Scientist: The target is a NUDIX hydrolase from Kangiellaceae, possibly one domain of it: MSTMITLEQIQQALDAADEITPRTAKLRPSAVLVPLIQKANGLHILLTQRSEHLRHHAGQISFPGGSMDDTDNDLVHTALRETEEEVGIPQTDIEVLGKLPLQPTGSGFLIQPVVGILPDNVELVLCQDEVSSAFEAPLDFMFNPDNQIHSYREYGGKNYSIYSIPYDGWNIWGATANIIVKFSQLINHSAYIDKL

The starting design is a nanobody: EVQLVESGGGVVQPGGSLRLSCAASGFNIDEYFMSWVRQAPGKGPEWVSSISEFIGVRLYADSVKGRFTISRDNSKNTLYLQMNSLRPEDTALYYCARDRPGGRKPGFDYSSQGTLVTVSS

The two are predicted to dock like this:
Amino acid sequence: MSTMITLEQIQQALDAADEITPRTAKLRPSAVLVPLIQKANGLHILLTQRSEHLRHHAGQISFPGGSMDDTDNDLVHTALRETEEEVGIPQTDIEVLGKLPLQPTGSGFLIQPVVGILPDNVELVLCQDEVSSAFEAPLDFMFNPDNQIHSYREYGGKNYSIYSIPYDGWNIWGATANIIVKFSQLINHSAYIDKL
Amino acid sequence: EVQLVESGGGVVQPGGSLRLSCAASGFNIDEYFMSWVRQAPGKGPEWVSSISEFIGVRLYADSVKGRFTISRDNSKNTLYLQMNSLRPEDTALYYCARDRPGGRKPGFDYSSQGTLVTVSS
Repeated sequence: MSTMITLEQIQQALDAADEITPRTAKLRPSAVLVPLIQKANGLHILLTQRSEHLRHHAGQISFPGGSMDDTDNDLVHTALRETEEEVGIPQTDIEVLGKLPLQPTGSGFLIQPVVGILPDNVELVLCQDEVSSAFEAPLDFMFNPDNQIHSYREYGGKNYSIYSIPYDGWNIWGATANIIVKFSQLINHSAYIDKL
Repeated sequence: EVQLVESGGGVVQPGGSLRLSCAASGFNIDEYFMSWVRQAPGKGPEWVSSISEFIGVRLYADSVKGRFTISRDNSKNTLYLQMNSLRPEDTALYYCARDRPGGRKPGFDYSSQGTLVTVSS
């Protein structure tokens, strides 16, 4: 029995989700691309490392993305535009599969994650000012609960789940890890309920 | 201490409606993936609907899509299932369940005792 996560499973989960869109005028709109690459040994996810010279969050692992600007028609366009700027993938080469739940941040942004599939032969051109490196990680690894370190942080009288995912010497944490874990829960929930 | 207490079951005619409630204590309901599950007499558990944590999504089994609506009220820490256009095959014990958080084996870590829904023809 294969344990590989497939694009069909992902598309079905994204299509089945009835999105709850809260009205939150206090947080600034932003988006990231969750970029998938189909390889012979399974799906991989593209991640970037912020430049070591940046004042804030230097060296942190993130998805390509950024804040919405005047030129964007919607947050999907934000995700695609920022990805092209940061890692050089033409917007027209990215097939959008759907959206994940909005992710609030402590920095005052509300992130719309957008799931997209990249060409399997994609070539990157990194914006040196913003991105020092990029790497591909197996989706199986990222979605495996054994690799997801869970803890709680209390804020405003509530307990929030926070996660980290150590991978190949990197540590993925913060909003990036939360997005990966929530994505995995959507997929894994479907598999679990089928076995009830 | 985590507790889930359901209510709202009963006997209803085909085509009728019921609303189930699941009051949570010991945790905040918007922090977890929450589900309704049902078990008909002599059958195994059947997943009905889920609502994801936080700013999230709703999911429905094909057998209930368009007839049932899952929701929650975070101020009352309560999960709901609105069941419309009920059919005899919806007769079951209904319970709510909480998914384990990420970094744990997938599945439910807590569930309620269940409330009986009988749809009599």

How does it sit on the target?

Colleague: It has no placement we can trust. Every structure and binding effect we discuss is computed, not measured. Numbering runs sequentially along each chain, with no antibody scheme. Each step makes swaps in the parent, the best nanobody so far, and only an improvement is carried forward.

Scientist: What does F108->L do, in CDR3?

Colleague: It is predicted to impair binding. Neither version docks convincingly, so contacts cannot say why.

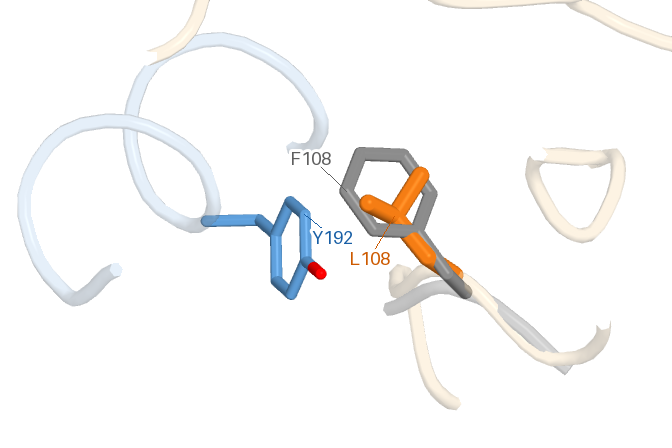
F108->L near target Y192, with the old binder overlaid on the new pose, the old side chain gray, the new orange and the target blue. Dashes in these pictures mark polar contacts in a single prediction; a bond that most other predictions lack is treated as absent in the text.

Scientist: And I29->L/I55->L/G103->R, one swap in each CDR?

Colleague: That is a far better predicted binder, and it becomes the parent. A defined pose appears, with L55 against K182 and L186 on a target helix. R103 grazes target P145, and L29 makes no lasting contact. Leucine plausibly suits that patch, where lysine's hydrocarbon stem adjoins another leucine, but no swap earns the credit alone.

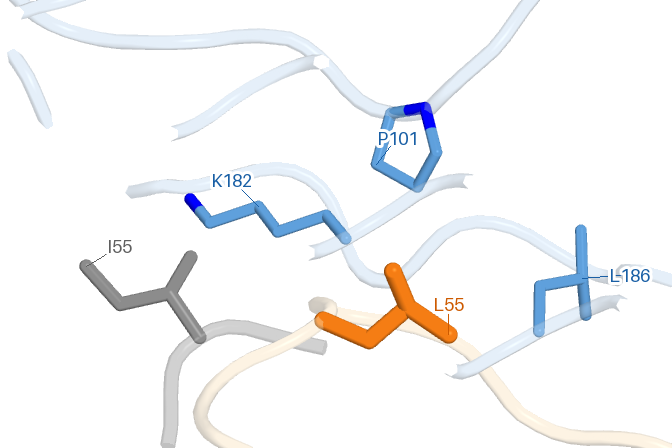
I55->L near target P101, K182 and L186, with the old binder overlaid on the new pose.

Scientist: What about L55->H?

Colleague: It is predicted to impair binding severely. The pose that held leucine against target K182 and L186 becomes uncertain, suggesting that a polar ring fits this greasy patch badly.

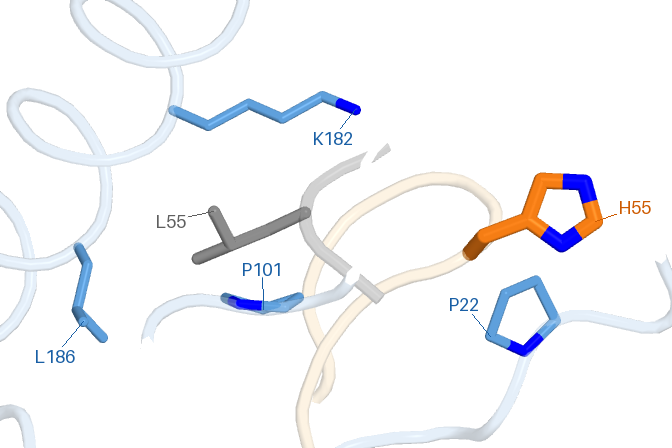
L55->H overlaid on the parent's pose, near target P101, K182 and L186.

Scientist: And L59->V, on the strand leaving CDR2?

Colleague: A much poorer predicted binder. L59 rests on target A16 and A17, whereas the variant has no reliable placement. Valine is also hydrophobic, so leucine's reach and shape probably matter.

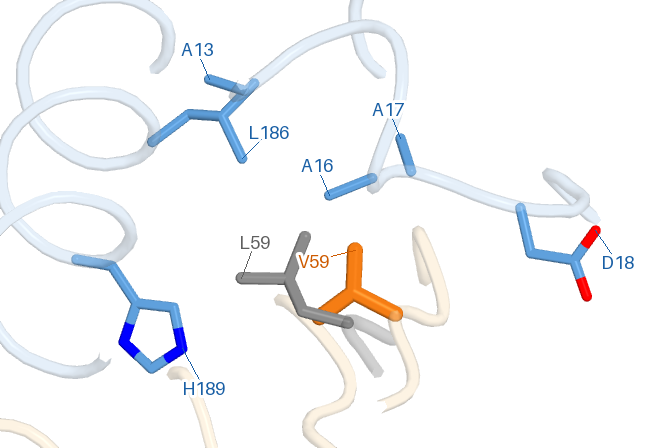
L59->V near target A16, A17 and L186.

Scientist: How does S52->F fare, in CDR2?

Colleague: It is predicted to impair binding. Serine skims target I20, while phenylalanine skims Q185 instead. The binder's F54 loses its packing with target Y163 and V181 and its backbone hydrogen bond to K182, so the added bulk may displace the loop.

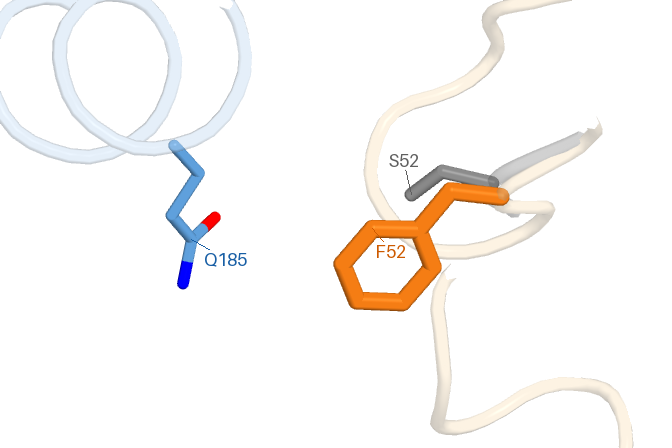
S52->F beside target Q185.

Scientist: What comes of F33->G/L55->W?

Colleague: A far poorer predicted binder, without a trustworthy pose. Glycine removes the CDR1 ring that lies against target H189, and tryptophan may crowd target K182 and L186. Either could be responsible.

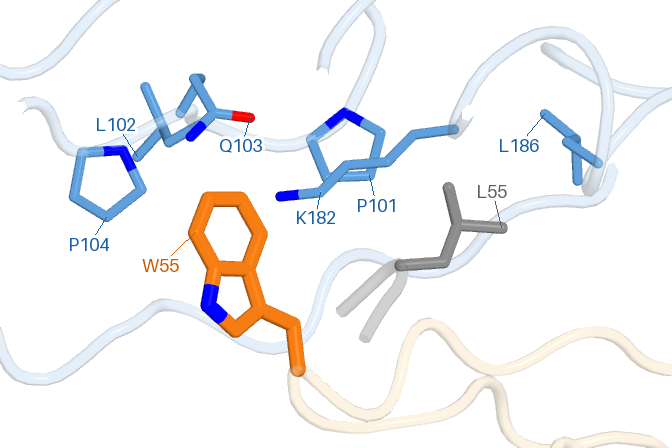
L55->W overlaid on the parent's pose, near target P101, K182 and L186.

Scientist: And S35->L/L59->P?

Colleague: The pair is predicted to impair binding. L35, just after CDR1, leans on target H189, which serine scarcely reached. But P59 trades packing against target A16 and A17 for glancing contact with A16 and D18, and proline generally suits strands poorly.

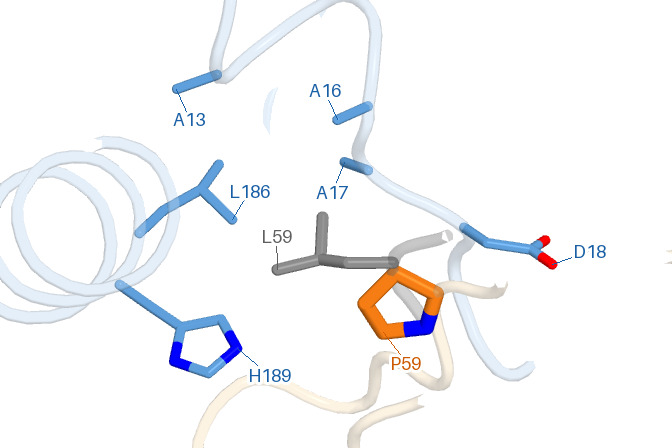
L59->P near target A16, A17 and D18.

Scientist: What happens with L55->I/R103->G?

Colleague: It gives a much poorer predicted binder. The pose is no longer dependable, nor are the contacts with target K182, L186 and P145. Only L29 now differs from the start, so it is insufficient alone: L55, R103 or both matter.

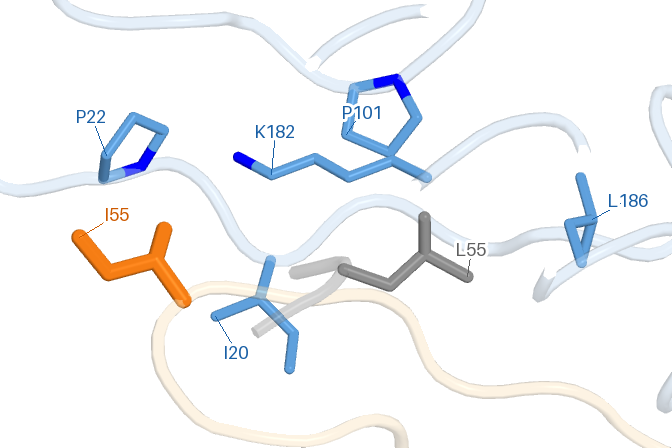
L55->I overlaid on the parent's pose, near target K182 and L186.

Scientist: How about L59->T/P106->E/F108->V?

Colleague: These are predicted to impair binding greatly, leaving the placement unresolved. In the parent, L59 covers target A16 and A17, P106 meets target Y192, and F108 meets Y192 and L196. Each swap reduces the nonpolar surface on offer, though their shares cannot be separated.

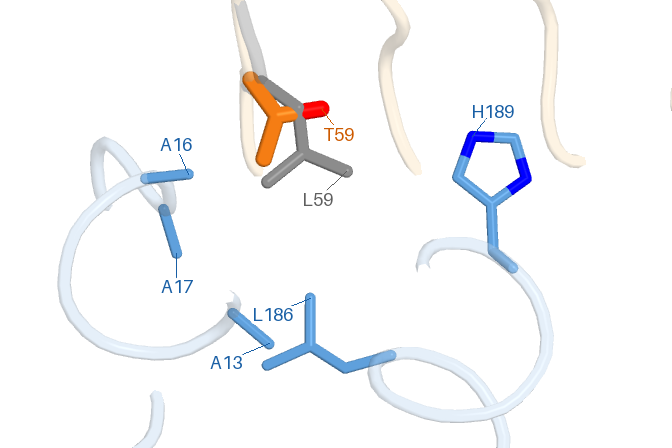
L59->T overlaid on the parent's pose, near target A16, A17 and L186.

Scientist: And F33->Q/F108->L?

Colleague: The result is a far poorer predicted binder. Q33 only brushes target H189, and L108 lets go of target Y192 and L196. The nanobody shifts, and its S50, I51 and F54 lose packing with target H189, I20 and Y163, respectively. One or both aromatic rings probably steady the whole arrangement.

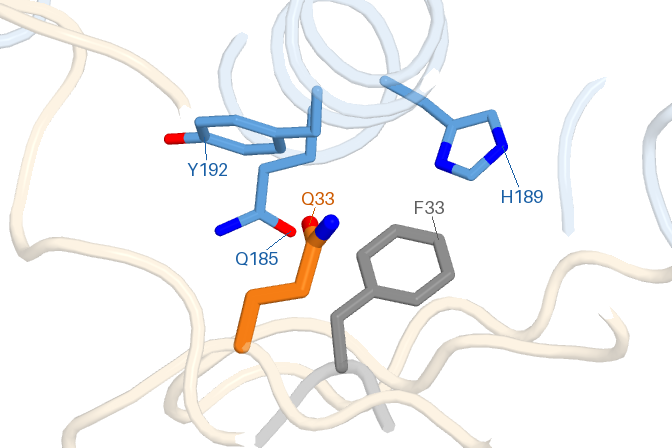
F33->Q near target Q185, H189 and Y192.

Scientist: What does S52->N do?

Colleague: It is predicted to improve binding, and N52 joins the parent. Asparagine keeps the faint contact with target I20 and adds another with Q185, while the binder's F54 comes off target V181. A modest polar group may fit where phenylalanine does not, but these contacts hardly explain the gain.

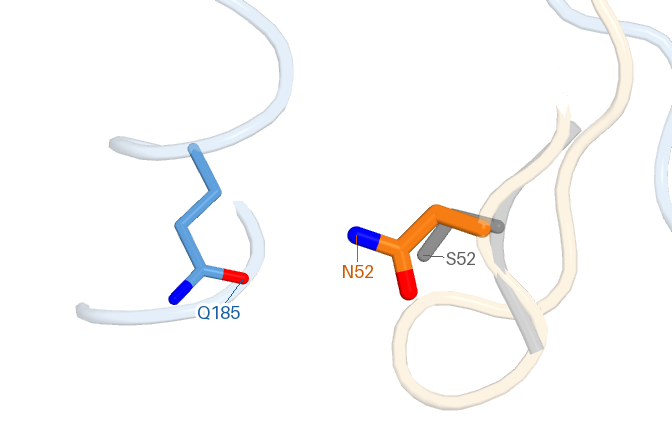
S52->N beside target Q185.

Scientist: And L55->Q/G56->R/D99->H?

Colleague: A much poorer predicted binder, with no clear docking. Besides L55's packing, the parent has a backbone hydrogen bond between G56 and target I20, and D99 in CDR3 both hydrogen-bonds and packs with target H189. All are put at risk together, so the cause stays open.

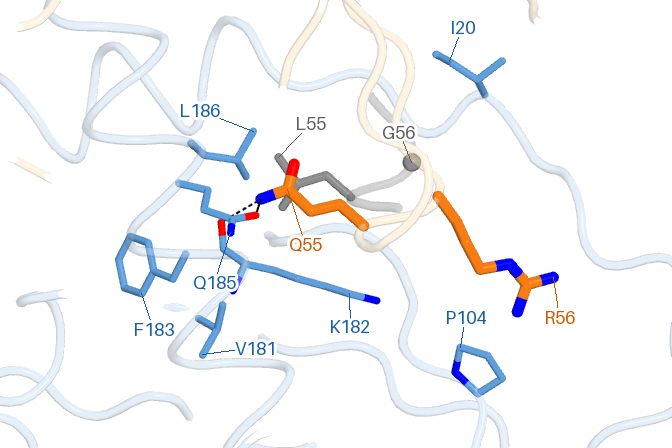
L55->Q/G56->R near target I20, K182 and L186.

Scientist: What about I51->M/R104->A/G107->S?

Colleague: This step is predicted to impair binding. Methionine makes less contact with target I20 than isoleucine does. Alanine gives up arginine's salt bridge to target D146 and merely grazes N144 and P145. S107 gains packing against target Y192, apparently too little to compensate.

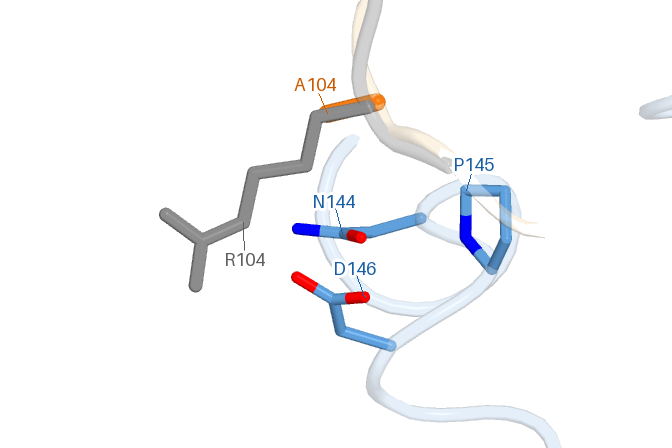
R104->A near target N144, P145 and D146.

Scientist: How does L59->Y turn out?

Colleague: It is predicted to impair binding sharply, and the pose becomes doubtful. Tyrosine may be too large for leucine's place against target A16 and A17. Since the smaller valine also fares badly, the site seems to demand a close fit.

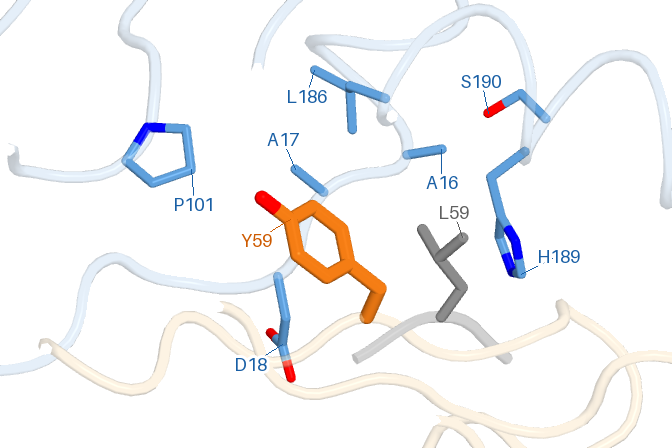
L59->Y near target A16, A17 and L186.

Scientist: And L55->I/G56->K/R58->F?

Colleague: That makes a far poorer predicted binder. I55 keeps target K182 but exchanges L186 for Q185. K56 loses the backbone hydrogen bond to target I20 and just skims P101, perhaps because the loop needs glycine's flexibility. F58 retains the backbone bond to target D18, but not arginine's salt bridge there or its packing with I20. The binder's I51, F54 and V57 also lose packing, although its K65 gains a hydrogen bond to the backbone of target D15.

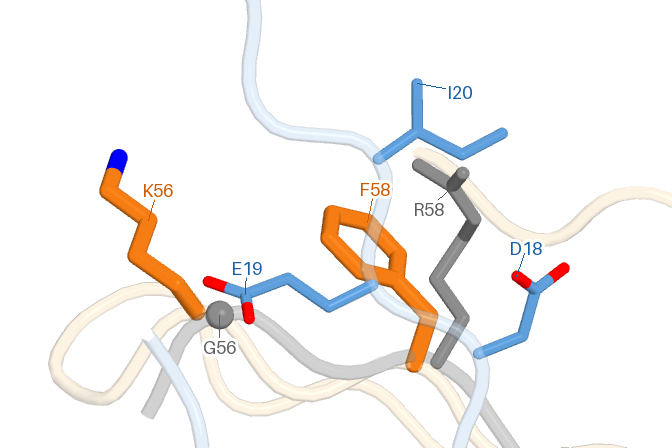
R58->F/G56->K near target D18, E19 and I20.

Scientist: What comes of P101->L/P106->G, in CDR3?

Colleague: A better predicted binder, which becomes the parent. L101 lightly meets target Q185, where proline had no stable contact, while G106 keeps only a trace of the packing with target Y192. The binder's R58 gains packing against target D18, and its V57 leaves the target's own P101. Removing prolines may let the loop relax, but the contacts offer no clear explanation.

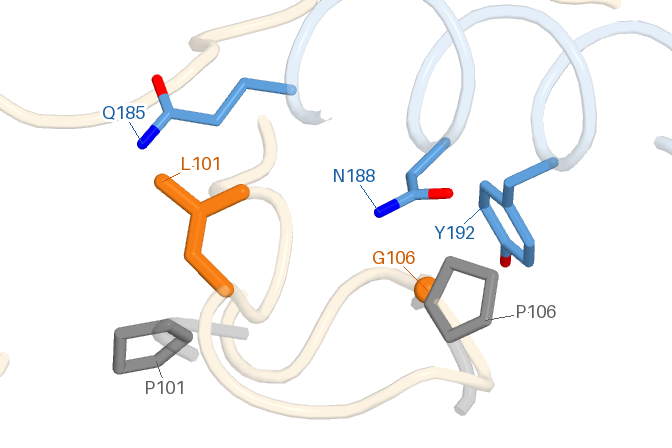
P106->G/P101->L near target Q185, N188 and Y192.

Scientist: And S50->N/F108->K?

Colleague: Together they are predicted to impair binding heavily, and no credible pose remains. S50 hydrogen-bonds to target H189 at close quarters, where asparagine may not fit. Lysine puts a charge where F108 lies against target Y192 and L196. Either could be costly.

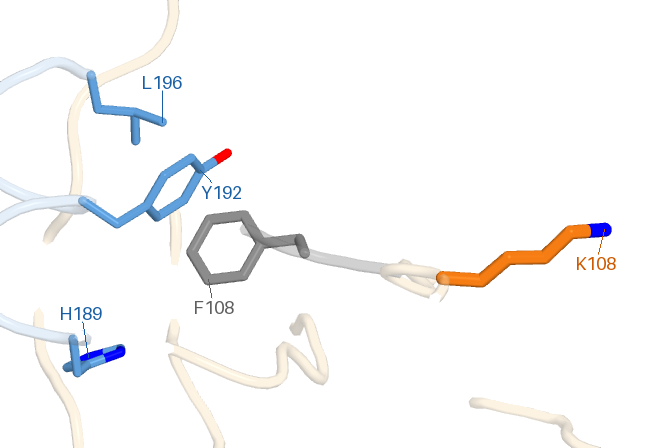
F108->K overlaid on the parent's pose, near target H189, Y192 and L196.

Scientist: What about F33->Y/L59->I/R104->Y?

Colleague: It is a poorer predicted binder. Y33 keeps target Q185 and H189 but loses L186, while I59 keeps only target A16, losing A17 and L186. The binder's R58 also stops packing against target D18. Y104 preserves the hydrogen bond to the backbone of target D140 and spreads from N144 onto F143, P145 and N188. Those gains seem not to offset the losses.

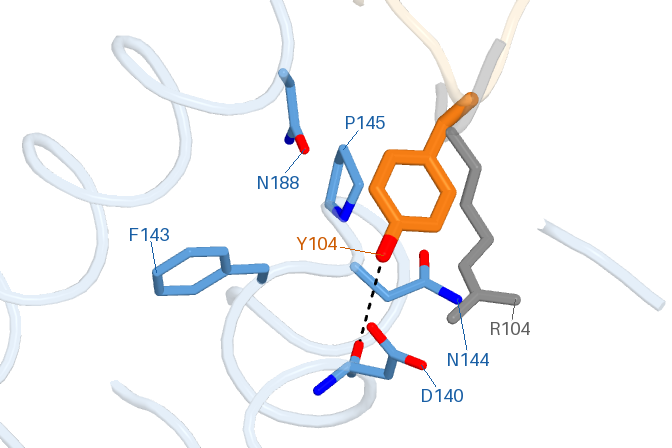
R104->Y near target D140, F143, N144, P145 and N188.

Scientist: Which design comes out best overall?

Colleague: The one carrying I29->L/S52->N/I55->L/P101->L/G103->R/P106->G, a far better predicted binder than the start, with a confidently modelled interface: EVQLVESGGGVVQPGGSLRLSCAASGFNLDEYFMSWVRQAPGKGPEWVSSINEFLGVRLYADSVKGRFTISRDNSKNTLYLQMNSLRPEDTALYYCARDRLGRRKGGFDYSSQGTLVTVSS

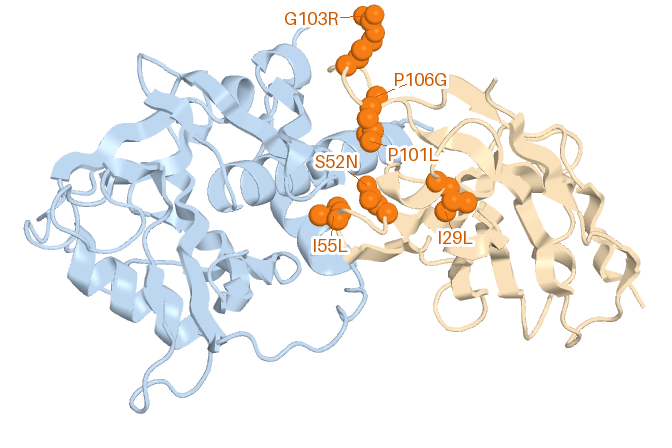
The final complex, with the target pale blue, the binder pale orange and side chains that differ from the start as orange spheres.

Scientist: So what does this target want from a binder?

Colleague: The predictions favor closely fitted hydrophobic side chains along the target's helical face. On the binder, that means leucine at 55 against target P101, K182 and L186, and leucine at 59 against target A16, A17 and L186. Aromatic rings extend the patch: F33 on target Q185, L186 and H189, W47 on target I193, and F108 on target Y192 and L196.

They also favor specific polar partners. The binder's S50 and D99 hydrogen-bond to target H189, and its F54 makes a backbone hydrogen bond to target K182. G56 and R58 pair backbone to backbone with target I20 and D18, with R58 adding a salt bridge and I51 packing alongside. R104 reaches the backbone of target D140. Asparagine is preferred at binder position 52, as is L101 together with G106 in place of the prolines.

The predictions disfavor histidine at 55, a bulky ring at 52, and a smaller or larger side chain at 59. Replacing the binder's F33, G56, R58 or F108 also looks unfavorable, though that evidence comes mostly from combined swaps.